# Editing a minibinder against bacterial acylphosphatase

The target is a bacterial acylphosphatase.

Target sequence: MRTYQADVDGRVQGVCFRAWTREVARMLGVRGYVRNRADGRVRVVAQGDEQALERLARELRRGAPLARVSEVREEYIESEEVFKNFEVRY

Starting binder sequence: SDYEEFAKFYEEAIKEQAKKQGFSDEDVRTFKKYLKPYFEKFLDKFRHASESEKEKVKEEFKKFLND

Predicted structure:
């Protein structure tokens, strides 16, 4: 499955960024997950139509209201995993 | 009351998160504006929880703040 993957850097942990990302993804009909990385970045993994993923990518650069996004490194990968919903992972 | 108990917890939890993250007073005001609909959602969960589950609702809110 063609899968969008991003690592988001900045002030992005502890500012409700994962919860906000889930709401955006669900509104866009995007499936996958968002989790905090130990290095302070947030990982987003997403599947959906191309336009929905492009909109998600734009929203990630904007960030949640209190987030301060400094960089988004993104790529498309092939994954055996197929997601049914969008969840926050811990 | 359930409202008073949850509101006190909510204010303390936000204060703790703000201290941990180094939020300015302006950041806290922005955070509270974003959180207002979540206060109502979590308060509703708290009011409908059994006494044994009220602490679980509080822990869910803290986990949410740390997202």
């Amino acid at each position: 499955m063609r899968t969008y993957q991003a690592d988001v850097d900045g002030r992005v942990q502890g500012v409700c960024f994962r919860a906000w990302t889930r709401e955006v993804a669900r509104m866009l009909g995007v499936r996958g997950y968002v989790r905090n990385r130990a290095d302070g970045r947030v990982r987003v993994v997403a599947q959906g139509d191309e336009q929905a993923l492009e909109r998600l990518a734009r929203e990630l650069r904007r960030g949640a209201p209190l987030a301060r996004v400094s960089e988004v490194r993104e790529e498309y990968i092939e994954s055996e995993e197929v997601f049914k919903n969008f969840e926050v992972r811990y | 009351s359930d409202y008073e108990e949850f509101a006190k917890f909510y204010e303390e939890a936000i204060k703790e998160q703000a201290k941990k993250q180094g939020f300015s007073d302006e950041d806290v005001r922005t955070f509270k504006k974003y959180l207002k609909p979540y206060f109502e959602k979590f308060l509703d969960k708290f009011r409908h929880a059994s006494e044994s589950e009220k602490e679980k609702v509080k822990e869910e809110f803290k986990k949410f703040l740390n997202d």

Every structure and every effect on binding described here comes from computation, not from experiment.

## 1. What does changing tyrosine 38 to histidine do?

Tyr38, in the binder's second helix, hydrogen bonds to the target's Glu23. The mutant ranks higher than the starting design and becomes the incumbent, the design on which further edits build. His38 keeps the bond, while binder Tyr34 gains its own to Glu23 and binder Asp67 adds a backbone hydrogen bond to target Arg18. The smaller ring may let its neighbors settle closer to the target.

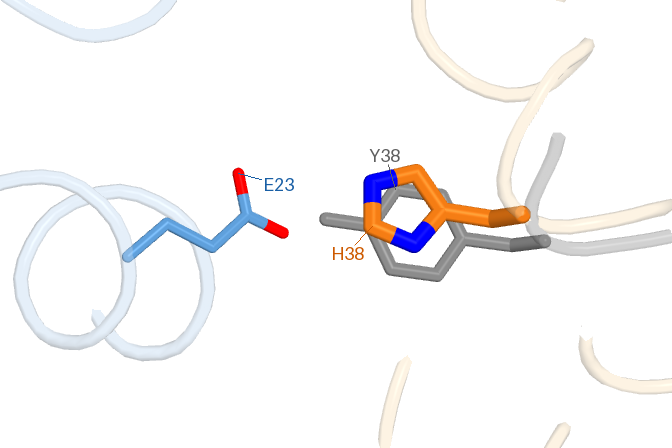
Tyrosine 38 to histidine, with the old side chain in gray, the new one in orange and the target's Glu23 in blue. Throughout, dashed lines are the polar contacts of just the one model drawn; a bond that most other predictions lack is treated as absent in the text.

## 2. How does asparagine 66 to alanine fare?

Asn66, in the binder's third helix, hydrogen bonds through its backbone to target Arg18. Predicted binding is weaker with alanine, so the incumbent stays. Ala66 only grazes target Gly14 and Arg18, and the bond is gone. Since alanine has the same backbone groups, a local shift is a plausible cause.

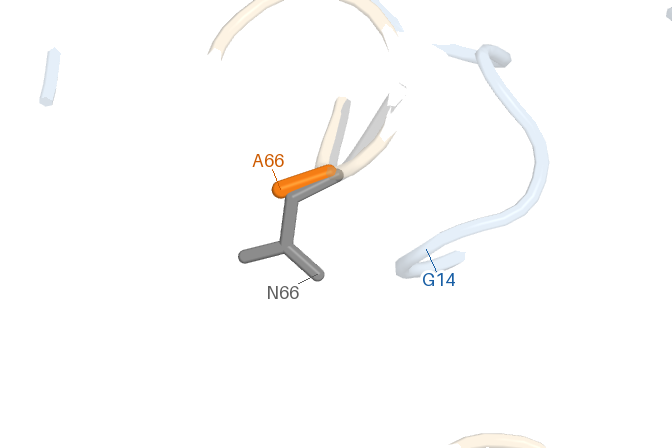
Asparagine 66 to alanine, beside target Gly14.

## 3. What about threonine 30 to isoleucine, lysine 63 to glutamine and asparagine 66 to alanine?

Thr30, in the binder's second helix, rests against target Pro65 and Leu66. In the third helix, Lys63 leans on target Tyr90 and Asn66 bonds to target Arg18. The mutant outperforms the incumbent in silico, and all three edits carry forward.

These contacts all persist, even the backbone bond that Ala66 lost on its own. Isoleucine plausibly suits the nonpolar proline and leucine better than threonine does, but no edit can be credited individually.

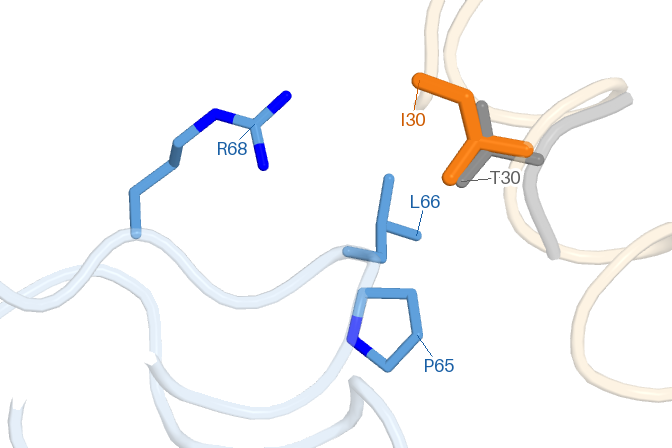
Threonine 30 to isoleucine, with target Pro65, Leu66 and Arg68.

## 4. What follows from tyrosine 34 to phenylalanine, glutamine 63 to phenylalanine and aspartate 67 to methionine?

Binder Tyr34 lies against target Cys16, Trp20 and Pro65, and Gln63 against target Tyr90. Asp67, the binder's last residue, touches target Cys16 and Ala19, forms a salt bridge with Arg18 and hydrogen bonds to Tyr90. The mutant ranks far lower and cannot be placed reliably on the target. Removing polar groups at three interface positions may be too much, though their separate costs are unknown.

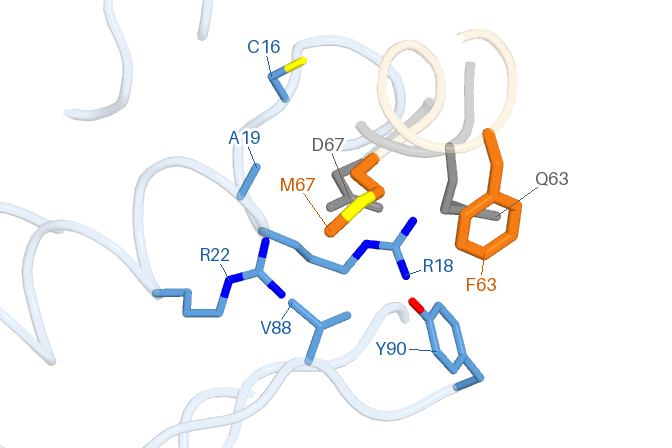
Aspartate 67 to methionine and glutamine 63 to phenylalanine, near target Arg18, Ala19 and Tyr90.

## 5. How do glutamine 17 to serine, glutamine 21 to arginine and phenylalanine 23 to tyrosine combine?

In the binder's first helix, Gln17 hydrogen bonds to the backbone of target Gly14, which Gln21 also touches. Phe23, in the following loop, contacts target Val15 and Leu66. Together the edits are predicted to diminish binding sharply, and no dependable bound structure emerges. Serine may be too short for the backbone bond, and arginine may be unwelcome near a target loop that already carries Arg11.

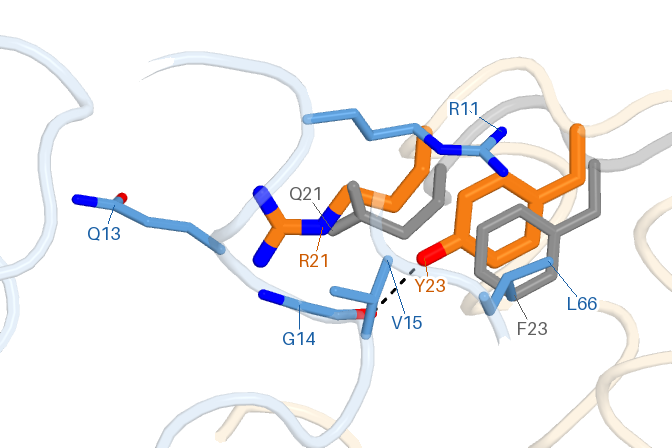
Phenylalanine 23 to tyrosine and glutamine 21 to arginine, with target Arg11, Gly14, Val15 and Leu66.

## 6. What is the effect of leucine 65 to phenylalanine?

Leu65, in the binder's third helix, only brushes target Gly14, Val15 and Cys16. The mutant underperforms badly in silico. Phe65 gains no substantial contact, while binder Ala66 and Asp67 lose their backbone bonds to target Arg18, and Asp67 leaves target Cys16. The bulkier ring seems to dislodge the binder's tail.

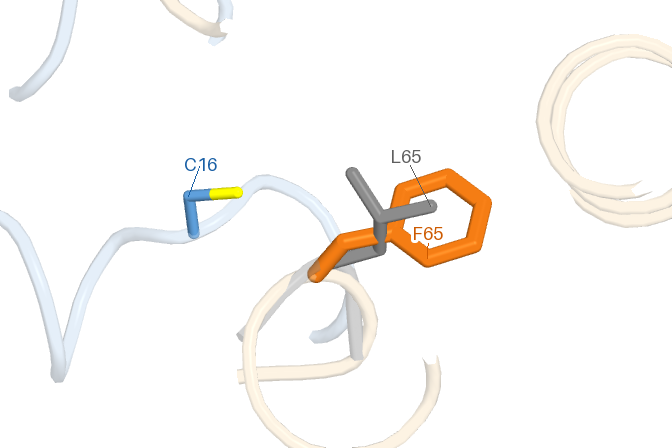
Leucine 65 to phenylalanine, next to target Cys16.

## 7. What happens with tyrosine 10 to alanine?

Tyr10 sits in the binder's first helix and makes no lasting contact with the target. The edit is predicted to boost binding, and this mutant becomes the incumbent. Ala10 makes no lasting contact either, and binder His38 loses its hydrogen bond to target Glu23. The contacts do not explain the gain.

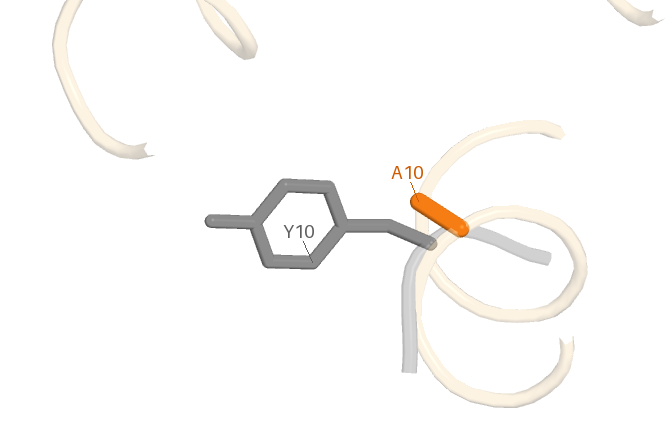
Tyrosine 10 to alanine, with no target residue near enough to show.

## 8. Where do aspartate 27 to tryptophan, glutamine 63 to tryptophan and alanine 66 to tyrosine lead?

Asp27, in the binder's second helix, forms salt bridges with target Arg11 and Arg68 and touches target Leu66. Binder Gln63 meets target Tyr90, and Ala66 skims target Gly14 and Arg18. Predicted binding is far weaker, and the mutant's position on the target is uncertain. Losing the negative charge is one likely cost, and fitting three large rings may be another.

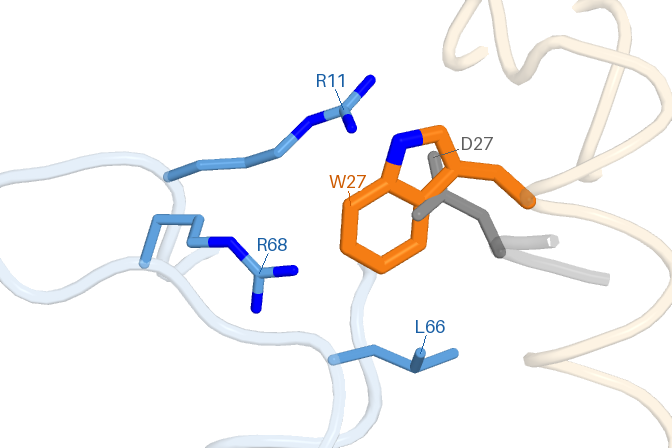
Aspartate 27 to tryptophan, among target Arg11, Leu66 and Arg68.

## 9. What does aspartate 27 to lysine do?

This edit changes only binder Asp27, the partner of target Arg11 and Arg68. The mutant ranks far below the incumbent. Lys27 puts a positive charge near Arg11 in place of the salt bridges. Binder Ile30 also loses target Pro65, and binder Phe31 loses target Cys16. Repulsion probably loosens this stretch of helix, which suggests that the site favors an acid.

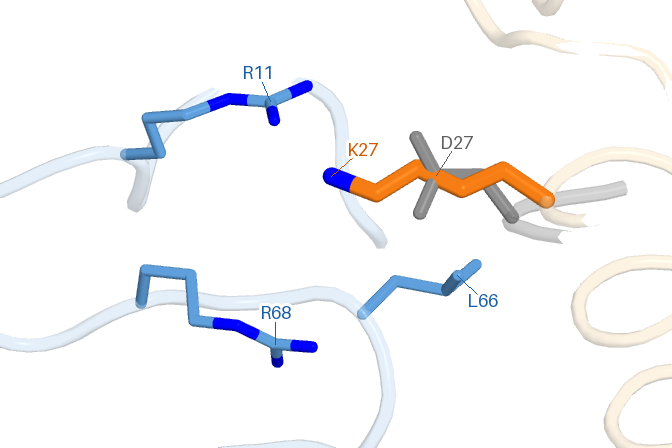
Aspartate 27 to lysine, with target Arg11, Leu66 and Arg68.

## 10. How does aspartate 67 to tryptophan fare?

In the incumbent, Asp67 makes backbone hydrogen bonds to target Gly14 and Arg18, a salt bridge with Arg18 and a hydrogen bond to Tyr90, while touching Cys16 and Ala19. Tryptophan is predicted to diminish binding greatly, leaving no trustworthy model of the complex. Its large double ring may simply not fit where the aspartate sits.

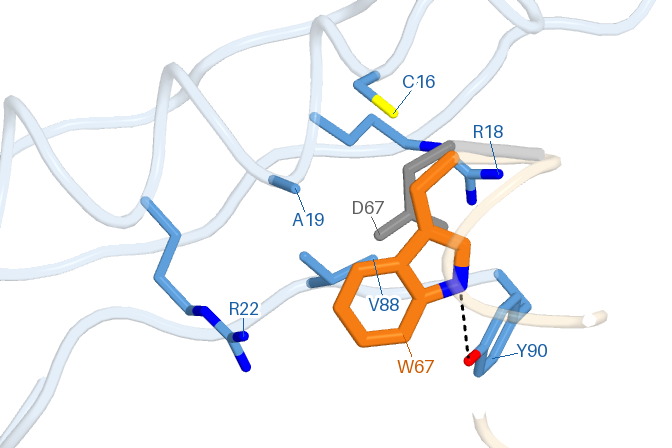
Aspartate 67 to tryptophan, near target Cys16, Arg18, Ala19 and Tyr90.

## 11. What comes of phenylalanine 31 to proline, tyrosine 34 to histidine and aspartate 67 to proline?

In the binder's second helix, Phe31 covers target Cys16 and Leu66, and Tyr34 meets target Cys16, Trp20 and Pro65. Binder Asp67 holds its network around target Arg18. The mutant underperforms by a wide margin in silico, with no clear docking arrangement. Proline lacks the backbone hydrogen that a helix relies on, so Pro31 may distort the helix as well as remove a nonpolar contact. The other edits could also contribute.

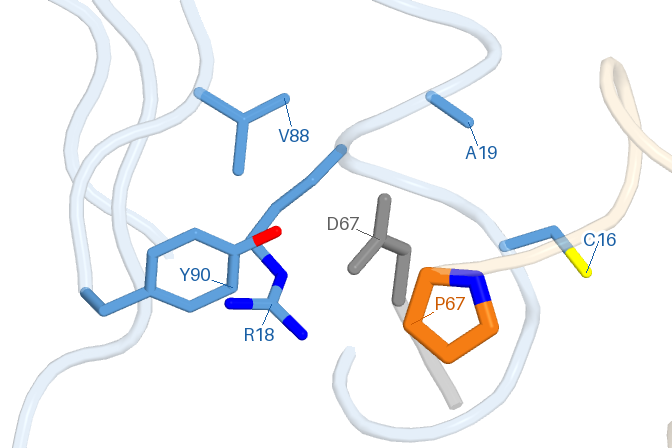
Aspartate 67 to proline, beside target Cys16, Arg18, Ala19 and Tyr90.

## 12. What about aspartate 27 to glutamate, tyrosine 34 to glutamine and aspartate 67 to glutamate?

Binder Asp27 pairs with target Arg11 and Arg68, and binder Asp67 with target Arg18. The ring of Tyr34 spans target Cys16, Trp20 and Pro65. The mutant ranks far lower, although both charges are preserved.

Glu27 keeps its salt bridges, but Gln34 retains only Pro65, and Glu67 loses the Arg18 bridge. Binder Leu35 gains contact with target Cys16, while Gln17 and Gln21 let go of target Gly14 and Ile30 leaves target Pro65. The contacts point toward binder positions 34 and 67, without isolating either.

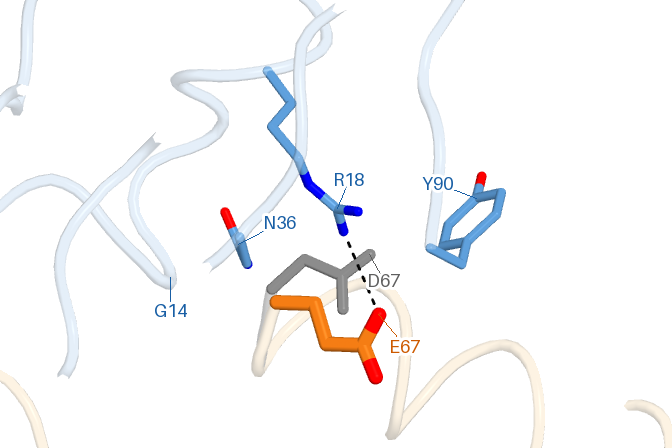
Aspartate 67 to glutamate, with the old binder overlaid on the new pose, near target Gly14, Arg18, Asn36 and Tyr90.

## 13. What is the effect of glutamine 17 to leucine?

Binder Gln17 hydrogen bonds to the backbone of target Gly14. With leucine, predicted binding is much weaker, and the complex cannot be modelled with confidence. Leucine is similar in size, but its side chain cannot hydrogen bond. This suggests that the link to the target's loop helps position the binder.

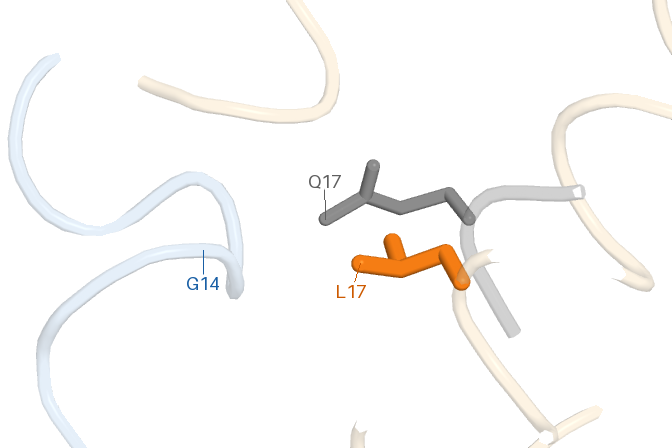
Glutamine 17 to leucine, next to target Gly14.

## 14. How do glutamine 21 to tyrosine, histidine 38 to leucine and phenylalanine 64 to lysine combine?

Binder Gln21 touches target Gly14, and His38 now only just reaches target Glu23. Phe64, in the binder's third helix, rests on target Cys16 and Ala19. The mutant ranks far beneath the incumbent, and its binding mode is unresolved. A charged lysine may suit that nonpolar patch poorly, and tyrosine may crowd the target's loop, but the effects cannot be separated.

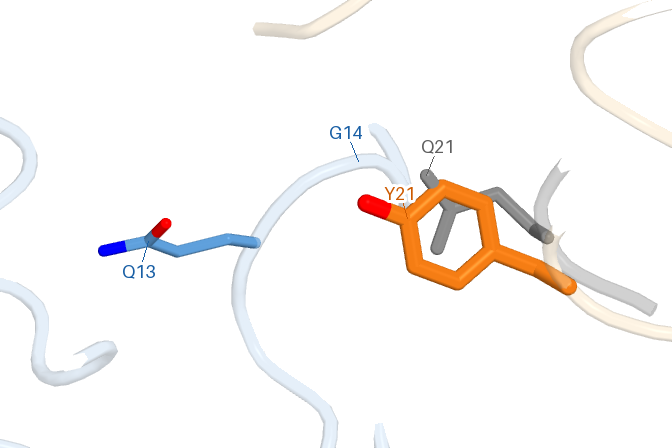
Glutamine 21 to tyrosine, with target Gln13 and Gly14.

## 15. What happens with aspartate 67 to leucine?

Binder Asp67 has its salt bridge to target Arg18, along with hydrogen bonds to target Gly14, Arg18 and Tyr90. Predicted binding is essentially unchanged, and the incumbent keeps its aspartate.

Leu67 retains the backbone bond to Arg18 and nestles against target Arg18, Ala19, Val88 and Tyr90. Binder His38 regains its bond to target Glu23, while Gln63 loses target Tyr90 and Phe64 loses target Cys16. Nonpolar contact appears to offset the lost polar bonds, so the salt bridge looks replaceable.

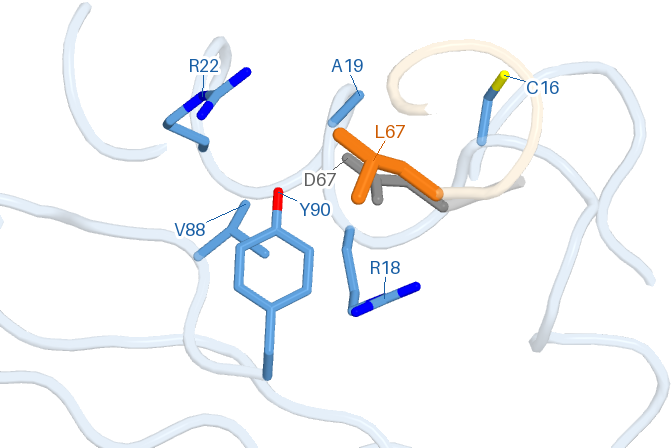
Aspartate 67 to leucine, among target Arg18, Ala19, Val88 and Tyr90.

## 16. What does aspartate 67 to glutamate do alone?

This edit lengthens the binder's terminal acid, the partner of target Arg18 and Tyr90, by one carbon. The mutant underperforms heavily in silico. Glu67 still hydrogen bonds to Tyr90 and touches Arg18, but its salt bridge moves to target Arg22, and it loses target Gly14, Cys16 and Ala19. Binder Phe64 also leaves Cys16, though His38 bonds to target Glu23 again. Set beside leucine, this suggests that fit matters more here than charge alone.

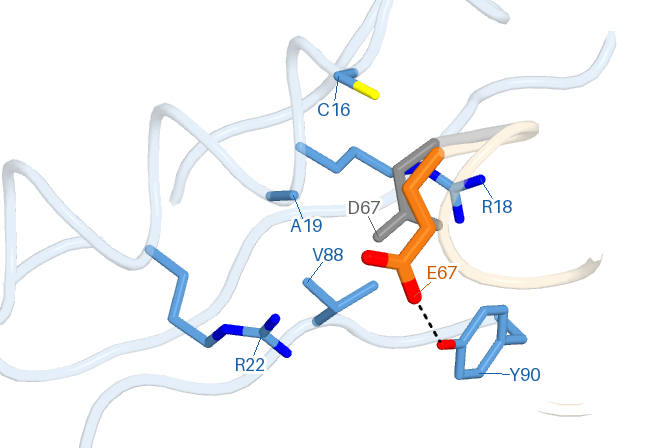
Aspartate 67 to glutamate, with target Arg18, Arg22 and Tyr90.

## 17. Where do glutamine 17 to histidine, phenylalanine 31 to serine and phenylalanine 64 to histidine lead?

Binder Gln17 bonds to target Gly14, Phe31 covers target Cys16 and Leu66, and Phe64 meets target Cys16 and Ala19. The edits are predicted to diminish binding steeply. His17 preserves the Gly14 bond, but Ser31 and His64 make only glancing contacts, and binder Asp67 slips off Cys16. New hydrogen bonds from binder His38 and Asp67 do not make up the difference. Stripping nonpolar contact from around Cys16 is the likeliest cause.

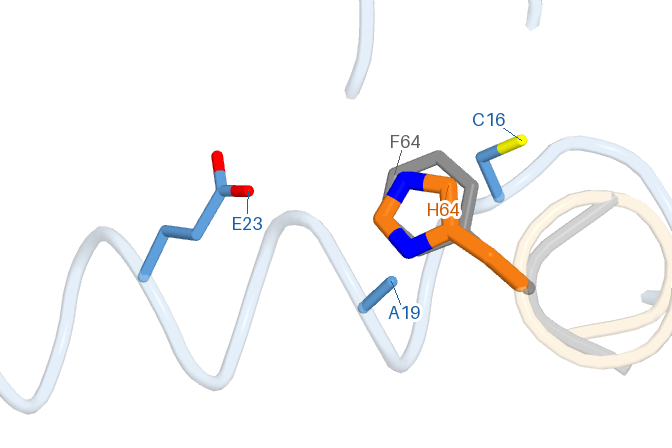
Phenylalanine 64 to histidine, near target Cys16, Ala19 and Glu23.

## 18. What follows from phenylalanine 23 to tryptophan, phenylalanine 31 to tryptophan and aspartate 67 to tyrosine?

Binder Phe23 lies against target Arg11, Val15 and Leu66, and Phe31 against target Cys16 and Leu66, while Asp67 engages target Arg18 and its surroundings. The mutant ranks much lower, with no convincing placement on the target. Every edit adds bulk at an existing contact, so overcrowding is a reasonable guess.

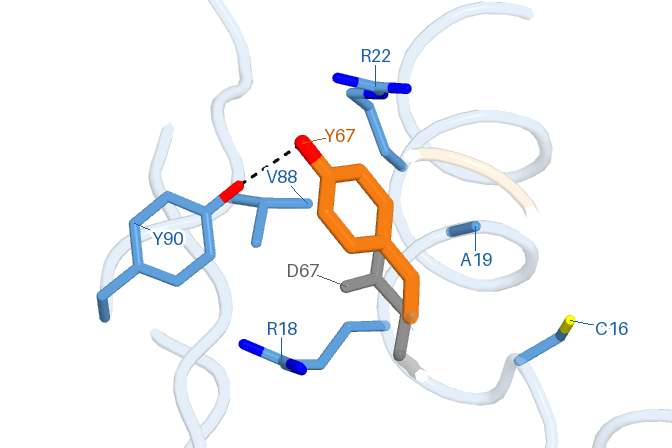
Aspartate 67 to tyrosine, beside target Cys16, Arg18, Ala19 and Tyr90.

## 19. What comes of leucine 35 to asparagine, leucine 43 to alanine and phenylalanine 64 to histidine?

In the binder's second helix, Leu35 grazes target Cys16 and Leu43 has no consistent target contact. Binder Phe64 sits on target Cys16 and Ala19. Predicted binding is stronger, and all three edits enter the incumbent.

Asn35 and His64 touch the target only lightly, and Ala43 has no lasting contact, so the interface offers no clear explanation. His64 is evidently tolerable in this setting, which hints that losing Phe31 is the more serious problem in mutant 17.

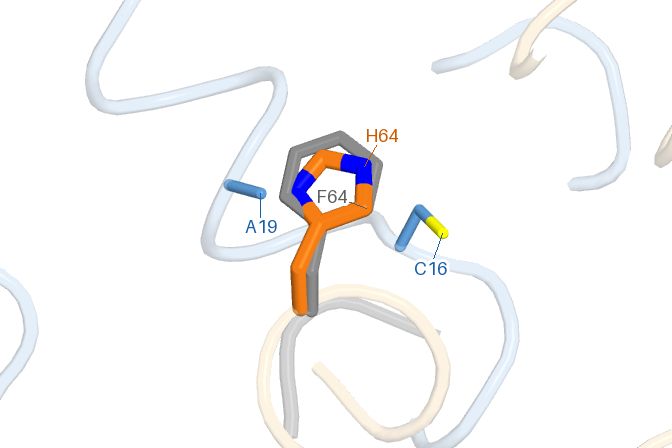
Phenylalanine 64 to histidine, with target Cys16 and Ala19.

## The resulting design

Mutant 19 is the best overall. It ranks far higher than the start, and its interface is predicted with confidence. It carries tyrosine 10 to alanine, threonine 30 to isoleucine, leucine 35 to asparagine, tyrosine 38 to histidine, leucine 43 to alanine, lysine 63 to glutamine, phenylalanine 64 to histidine and asparagine 66 to alanine.

Final binder sequence: SDYEEFAKFAEEAIKEQAKKQGFSDEDVRIFKKYNKPHFEKFADKFRHASESEKEKVKEEFKQHLAD

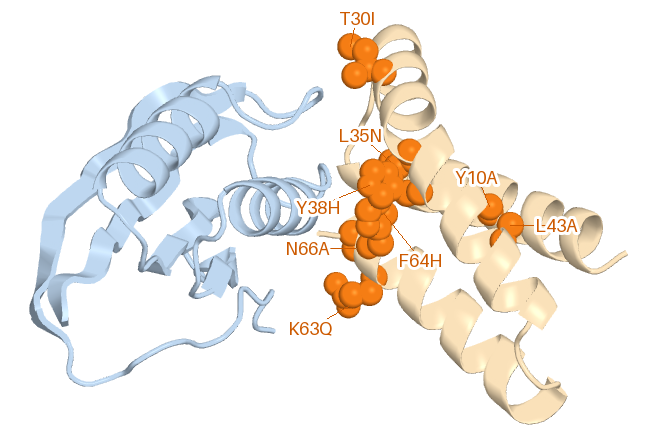
The final complex, with the target in pale blue, the binder in pale orange and the side chains that differ from the start as orange spheres.

## What this target wants from a binder

The predictions favor a nonpolar center, with binder Phe23, Ile30, Phe31 and Tyr34 covering the patch formed by target Val15, Cys16, Trp20, Pro65 and Leu66. Every mutant that alters one of those three rings ranks far lower, although each also carries other edits.

Around that center, they favor a hydrogen bonding side chain at binder position 17 for the backbone of target Gly14, and an acid at position 27 facing target Arg11. Histidine is preferred to tyrosine at position 38, opposite target Glu23. At position 67, beside target Arg18 and Tyr90, aspartate and leucine do about equally well, apparently by different chemistry. Binder Gln63 adds contact with Tyr90.

The binder edits to avoid, by these predictions, are a positive charge at 27, a nonpolar side chain such as leucine at 17, a bulky ring at 65, and glutamate or tryptophan at 67. Positions away from the interface also deserve attention, since alanine at 10 improves predicted binding without any lasting contact of its own.